The starting design is a nanobody modelled against a polynucleotide kinase (PNKP) phosphatase domain-containing protein from Alphaproteobacteria. The target sequence may cover just one domain of that protein.

Target: MTNPAKPCVVFDVDGTLAEFDAGRLGHFVHGVEKQWDAFHDAMADAPLIAPVAKLMRRLKDSGETIVICSGRPRGWAEYTIAWLRKHDLPFDGIYLRAEDQDEASDPDVKRRALAEMKADGLIPWLVIDDRSSVVEAWRAEGLVCLQCAPGDF

Starting nanobody: QVQLQESGGGLVQAGGSLRLSCAVSGSIFSINIAGWYRQAPGKQREFVASITSTGIPIYRDSVKGRFTISRDNAKNTVYLQMNSLKPEDTAVYYCNALRISPGDDFDLYDYWGQGTQVTVSS

Every structure here is computed, and every ranking reflects a predicted interface, with nothing measured. Residues are numbered sequentially along each chain, without an antibody numbering scheme.

The nanobody sits across a target helix that includes A77 through K86. From CDR1, I33 rests on the target's E78, I81 and A82, and N32 hydrogen-bonds to E78. In CDR2, S53 also bonds to E78, while T52, T54 and I56 gather around the target's Y79 and I58 reaches its A44 and K86. CDR3 lays L98, I100, F106 and L108 over the target's R74, A77, E78, I81 and R85, with N96 and D110 making polar contacts to R85. The framework takes part too: F47 lies against the target's R85 and K86, and R60 pairs with its D88.

## Design 1: D104E/L108N

With the CDR3 swaps D104E/L108N, the design ranks far worse than the start. No reliable pose emerges, so only the old contacts can guide us. Binder D104 only grazes the target's R74, whereas L108 lies against the target's I81. Putting a polar amide on that hydrophobic spot looks more disruptive than lengthening an acid, although this design does not separate the two.

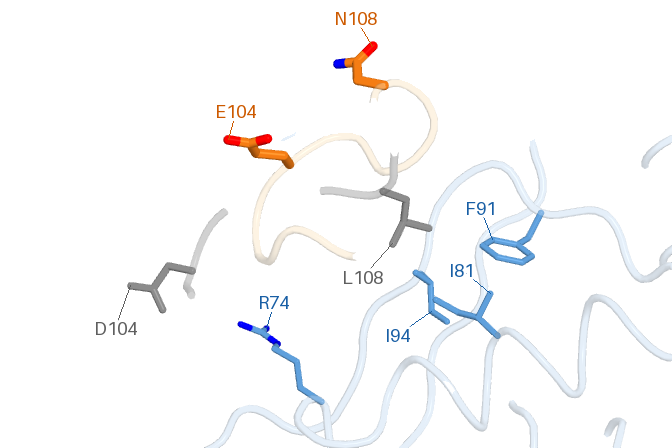
L108N and D104E laid onto the earlier pose near target R74, I81, F91 and I94, with old side chains in gray, new ones in orange and target residues in blue. Here and below, any dashes link polar atoms that lie close in one sampled model; the text counts only contacts that most of the models share.

## Design 2: N96K

N96K, at the base of CDR3, ranks far worse and leaves the complex without a dependable pose. The original asparagine hydrogen-bonds to the target's R85. Lysine is longer and positively charged, so repulsion from that arginine, crowding, or both could explain the drop.

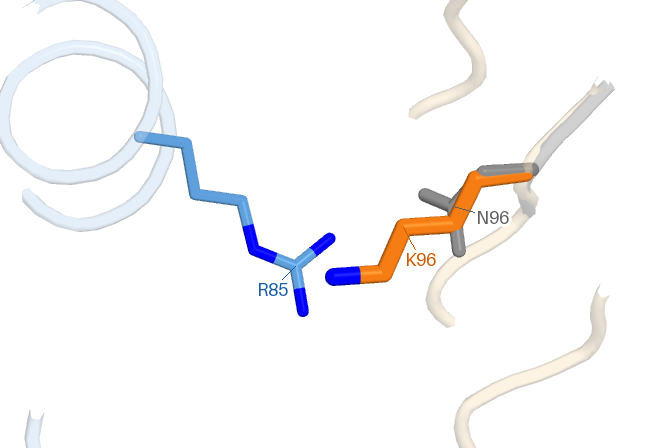
N96K laid onto the earlier pose, with target R85.

## Design 3: N32A/T54V

Pairing N32A in CDR1 with T54V in CDR2 gives a design that ranks far worse. The model cannot place it with confidence. In the start, binder N32 hydrogen-bonds to the target's E78 and T54 to its Y79, and neither new side chain can make such a bond. Stripping both polar groups at once may cost too much, but the share of each swap is unknown.

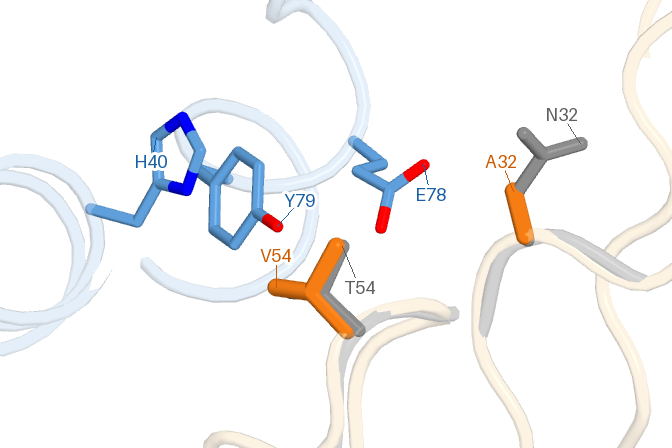
T54V and N32A laid onto the earlier pose, with target H40, E78 and Y79.

## Design 4: G103W/F106Y

G103W/F106Y adds bulk to CDR3 and ranks worse than the start. The tryptophan finds no consistent contact, where the glycine had brushed the target's R74. The tyrosine leaves the phenylalanine's place on target R74 and A77 for the strand residues I94 and Y95. Binder I100 picks up the target's I81, but binder R60 loses its salt bridge to D88. Either swap could be nudging the loop into a less favorable position.

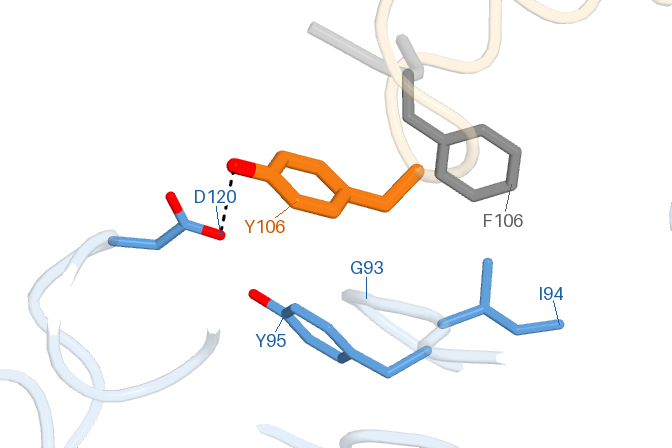
F106Y with the old binder laid onto the new pose, showing target G93, I94, Y95 and D120.

## Design 5: T54R

The single CDR2 swap T54R ranks better and becomes the working design. Threonine's hydrogen bond to the target's Y79 gives way to a salt bridge with its D37 and packing against its H40. Arginine has the length and charge to reach an acid that threonine cannot, which probably accounts for the gain. Elsewhere, binder I56 lets go of H40, and binder F106 adds a contact with the target's L96.

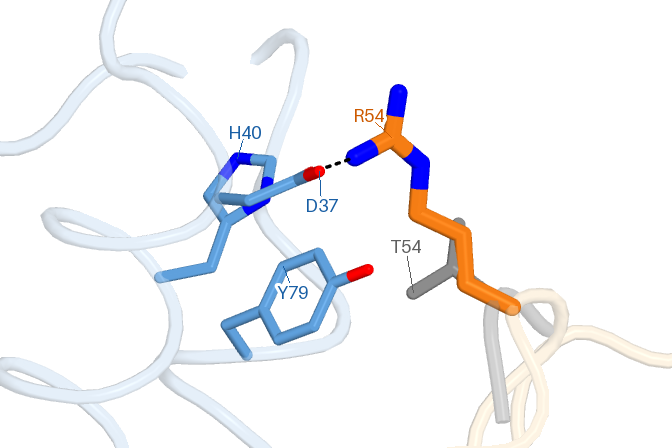
T54R, with target D37, H40 and Y79.

## Design 6: T52I/F106I

Adding T52I/F106I makes the design rank better again, and both swaps are carried forward. In CDR2, I52 keeps the threonine's contact with the target's Y79 and extends to E78. In CDR3, I106 holds on to target R74, I94 and L96 while giving up A77. Binder D104 gains a salt bridge to the target's R112, and binder L98 comes off I81.

Isoleucine plausibly suits both sites, which offer an aromatic ring, aliphatic side chains and the carbon stems of charged residues. Neither swap can be credited alone.

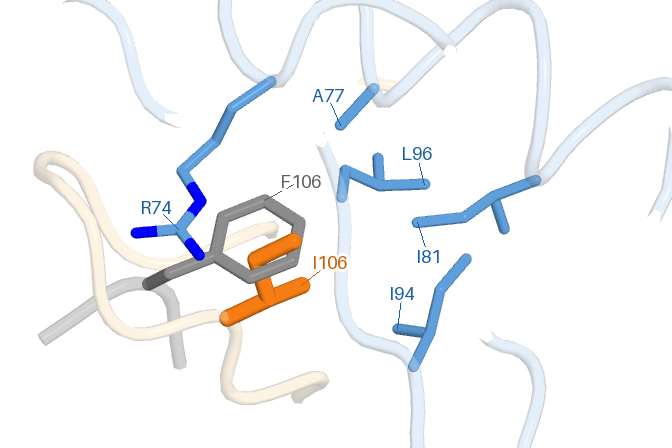
F106I, with target R74, A77, I81, I94 and L96.

## Design 7: D105T

D105T ranks level with the working design and is not kept. The aspartate in CDR3 only skims the target's R74, and threonine just skims R74 and D120. With so little contact either way, the charge at this position appears to matter little.

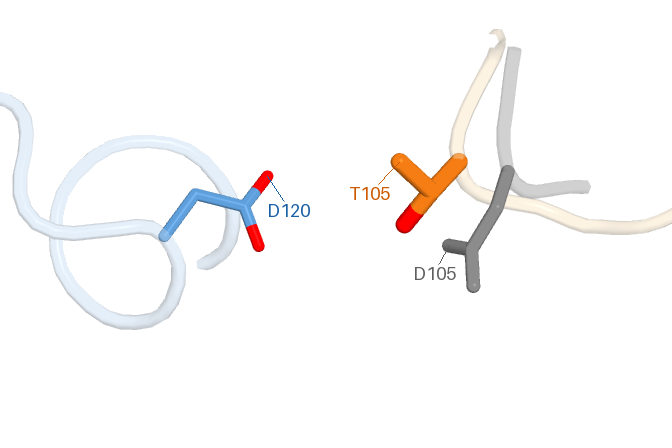
D105T, with target D120.

## Design 8: L98V

Shortening a CDR3 side chain with L98V leaves the ranking about where it was. Leucine presses against the target's R85, which valine hardly reaches. The hydrogen bond from binder N96 to R85 and the salt bridge from binder D104 to the target's R112 also disappear, suggesting that none of these contacts is essential. The working design keeps its leucine.

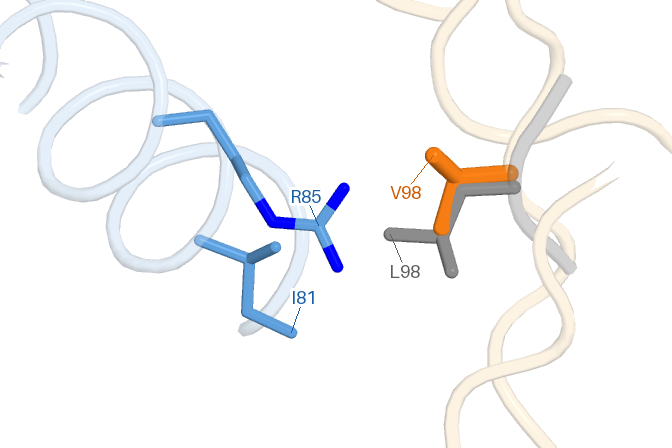
L98V, with target I81 and R85.

## Design 9: N96R/I106L

N96R/I106L ranks far worse than the working design. Binder R96 lies against the target's R85, replacing a hydrogen bond with two positive charges side by side. L106 keeps target R74 and L96 but trades I94 for A77. Binder L98 regains the target's I81 as I100 loses it, and the bridge from binder D104 to R112 breaks.

The leucine may contribute, but N96R is the stronger suspect because lysine alone at this position also ranks far worse. Design 8 loses the asparagine's hydrogen bond at no clear cost, so the trouble is more likely the long, positive replacement.

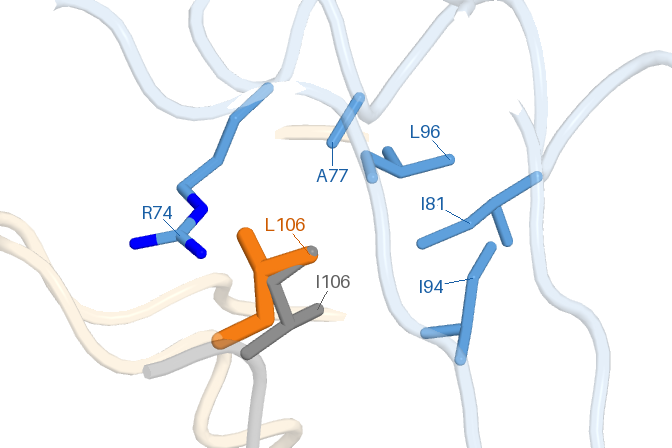
I106L, with target R74, A77, I81, I94 and L96.

## Design 10: I52N/R54F

The CDR2 pair I52N/R54F ranks worse, so the working design stands. Binder N52 still touches the target's E78 but loses Y79. R54, which hydrogen-bonds to the target's H40 in the working design's model, becomes a phenylalanine resting on its W76 and Y79. Binder D105 also ends up near the target's like-charged D120. The new aromatic packing seems not to repay the loss of a hydrophobic side chain at 52 and a charged one at 54, though their effects cannot be told apart.

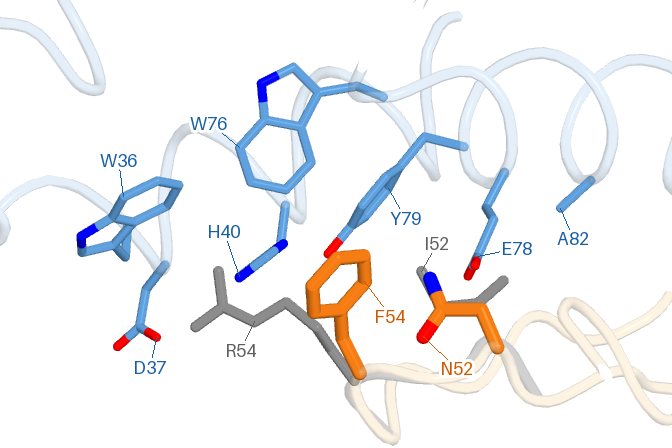
R54F and I52N, with target W36, D37, H40, W76, E78, Y79 and A82.

## Design 11: D110E

D110E makes no real difference to the ranking and is set aside. Either acid at this CDR3 position forms a salt bridge with the target's R85, so the pairing appears to tolerate an extra carbon. The binder's Y37 gains a hydrogen bond to R85, while its D104 loses the bridge to the target's R112.

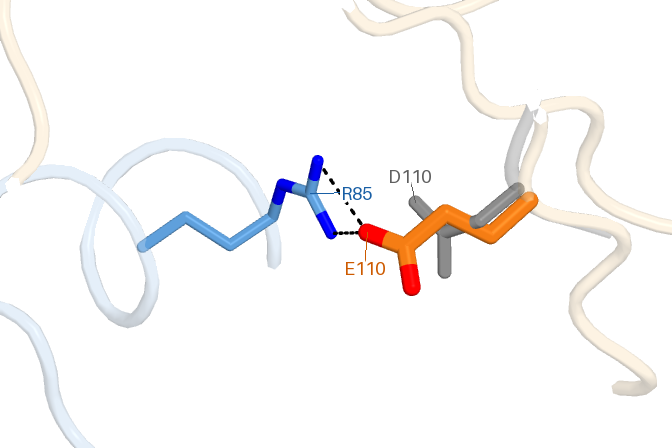
D110E, with target R85.

## Design 12: L98V/L108I

With L98V/L108I, the design ranks about the same, and neither swap is retained. As before, binder V98 draws back from the target's R85 and binder N96 loses its hydrogen bond there. I108 covers the target's I81 and F91 just as leucine does. This patch seems to accept either hydrophobic shape, which fits the idea that asparagine's polarity is the problem in design 1.

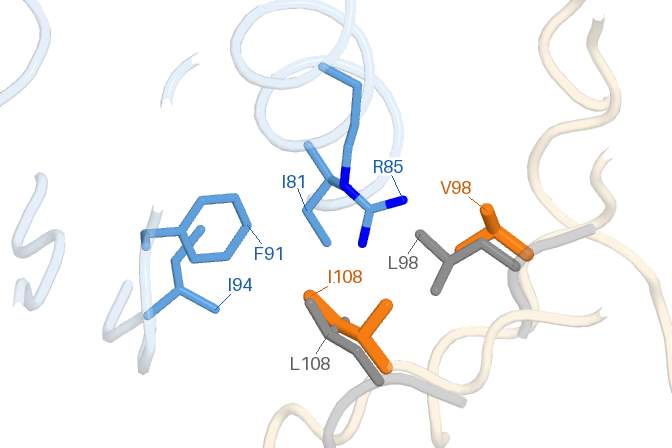
L108I and L98V, with target I81, R85, F91 and I94.

## Design 13: D104E

On its own, D104E ranks on a par with the working design, which stays unchanged. The aspartate makes a backbone hydrogen bond to the target's R74, touches its A98 and pairs with its R112. Glutamate preserves the R112 salt bridge, drops the other contacts and approaches the target's negative E116. This tolerance points further toward L108N as the damaging swap in design 1, although the surrounding sequence has changed since then.

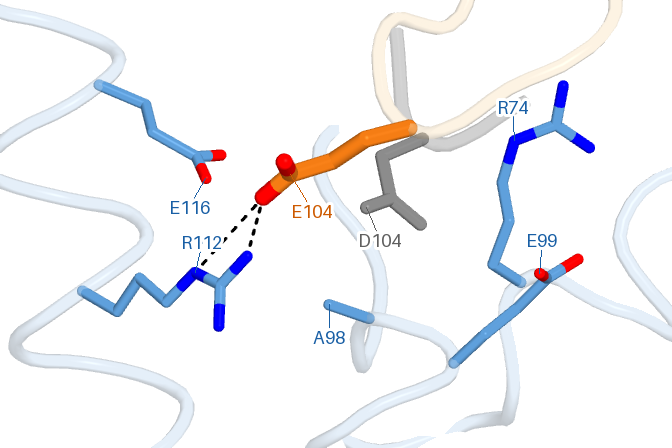
D104E, with target R74, A98, E99, R112 and E116.

## Design 14: I58Y/P102L

I58Y/P102L ranks better, and the pair joins the working design. In CDR2, I58 touches the target's A82 and K86, and tyrosine keeps both while adding A44 and W83. In CDR3, leucine settles against the target's R74, where proline has no lasting contact. Each swap adds packing, so either or both may supply the gain.

The improvement comes even though binder N32 and the backbone of S53 lose their hydrogen bonds to the target's E78, and binder N96 loses its bond to R85. Binder D105 also sits near the target's D120. Broader packing apparently outweighs these costs.

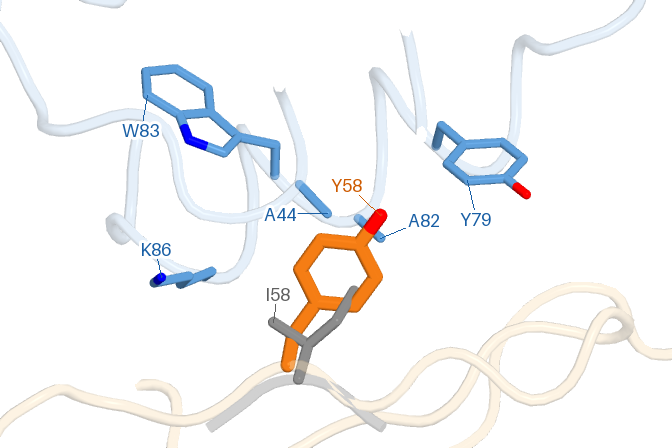
I58Y, with target A44, Y79, A82, W83 and K86.

## Design 15: I33R/Y59F

Combining I33R in CDR1 with Y59F in CDR2 yields a design that ranks far worse. The nanobody adopts a different pose. Binder I33 had rested on the target's E78, I81 and A82, whereas arginine pairs with E78, lies against W76 and hydrogen-bonds to the backbone of G75. Binder position 59 goes from a glancing contact with the target's K86 to an equally faint one with its W36. The likelier cause is the loss of a compact hydrophobic side chain on the helix, which the new salt bridge does not offset.

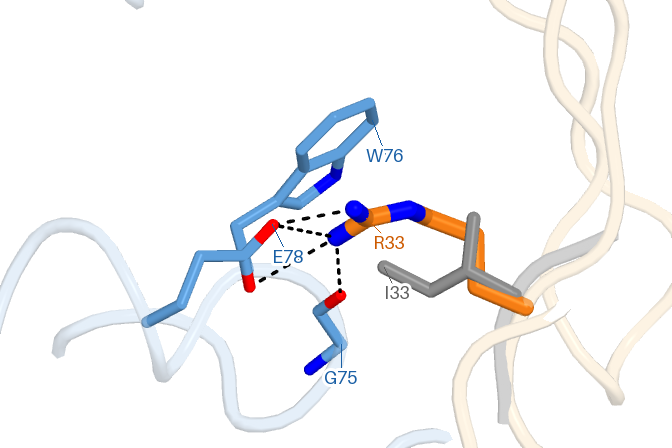
I33R with the old binder laid onto the new pose, showing target G75, W76 and E78.

## Design 16: I33R/I100M

I33R/I100M also ranks far worse. This time no convincing pose is found. In the working design both isoleucines lie on the target helix, I33 on E78, I81 and A82, and I100 on A77, E78 and I81. Arginine at 33 is common to this design and the previous one, making it the probable cause, though it is never tested alone and methionine may add to the loss.

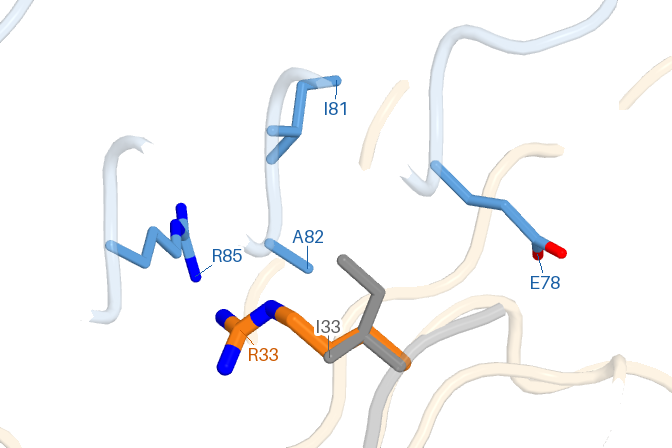
I33R laid onto the earlier pose, with target E78, I81, A82 and R85.

## Design 17: D105S

After D105S, the ranking is essentially unchanged, and the swap is not adopted. Serine removes the negative charge beside the target's D120 and makes only light contact with R74 and D120. As with threonine, a neutral side chain brings no benefit, so any repulsion here is probably weak.

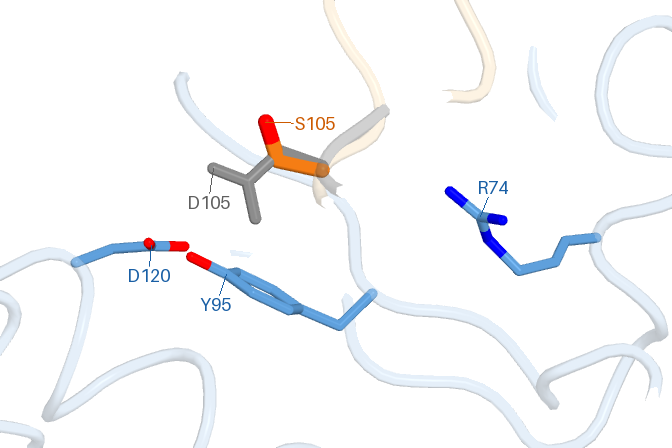
D105S, with target R74, Y95 and D120.

## The final design

The best overall is design 14, which carries T52I/T54R/I58Y/P102L/F106I. It ranks far better than the start, and its interface is predicted with confidence.

Final nanobody: QVQLQESGGGLVQAGGSLRLSCAVSGSIFSINIAGWYRQAPGKQREFVASIISRGIPYYRDSVKGRFTISRDNAKNTVYLQMNSLKPEDTAVYYCNALRISLGDDIDLYDYWGQGTQVTVSS

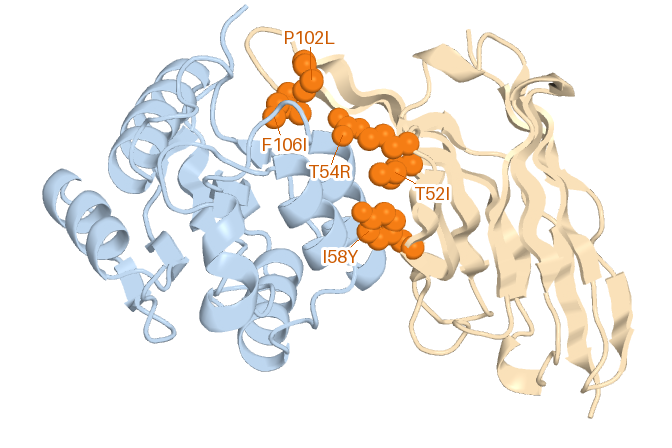
The whole final complex, with the target in pale blue, the binder in pale orange and the side chains that differ from the start as orange spheres.

## What this target wants

The predictions favor hydrophobic cover along the target helix from A77 to K86. Binder I33, I100 and L108 surround the target's I81, with isoleucine serving equally well at 108, while I52 covers E78 and Y79 and framework F47 covers R85 and K86. The best design extends this cover with Y58 toward the target's A44 and W83, L102 on its R74, and I106 on its R74, I94 and L96. The swaps at 52, 58, 102 and 106 arrive in pairs, so their individual worth is uncertain.

Around that core, the models favor complementary charges. Arginine at binder position 54 is the only swap shown to help alone, and in the final model it pairs with the target's D37 and E78 while resting on W76 and Y79. Binder R60 and K64 meet the target's D88 and D45, and either acid at 110 suits its R85. The conservative swaps tried at binder positions 98, 104 and 105 change little.

The clearest thing to avoid is a long, positive side chain at binder position 96, beside the target's R85. On the evidence of paired swaps, the predictions also disfavor arginine at 33, asparagine at 108, and the combinations N32A/T54V, I52N/R54F and G103W/F106Y.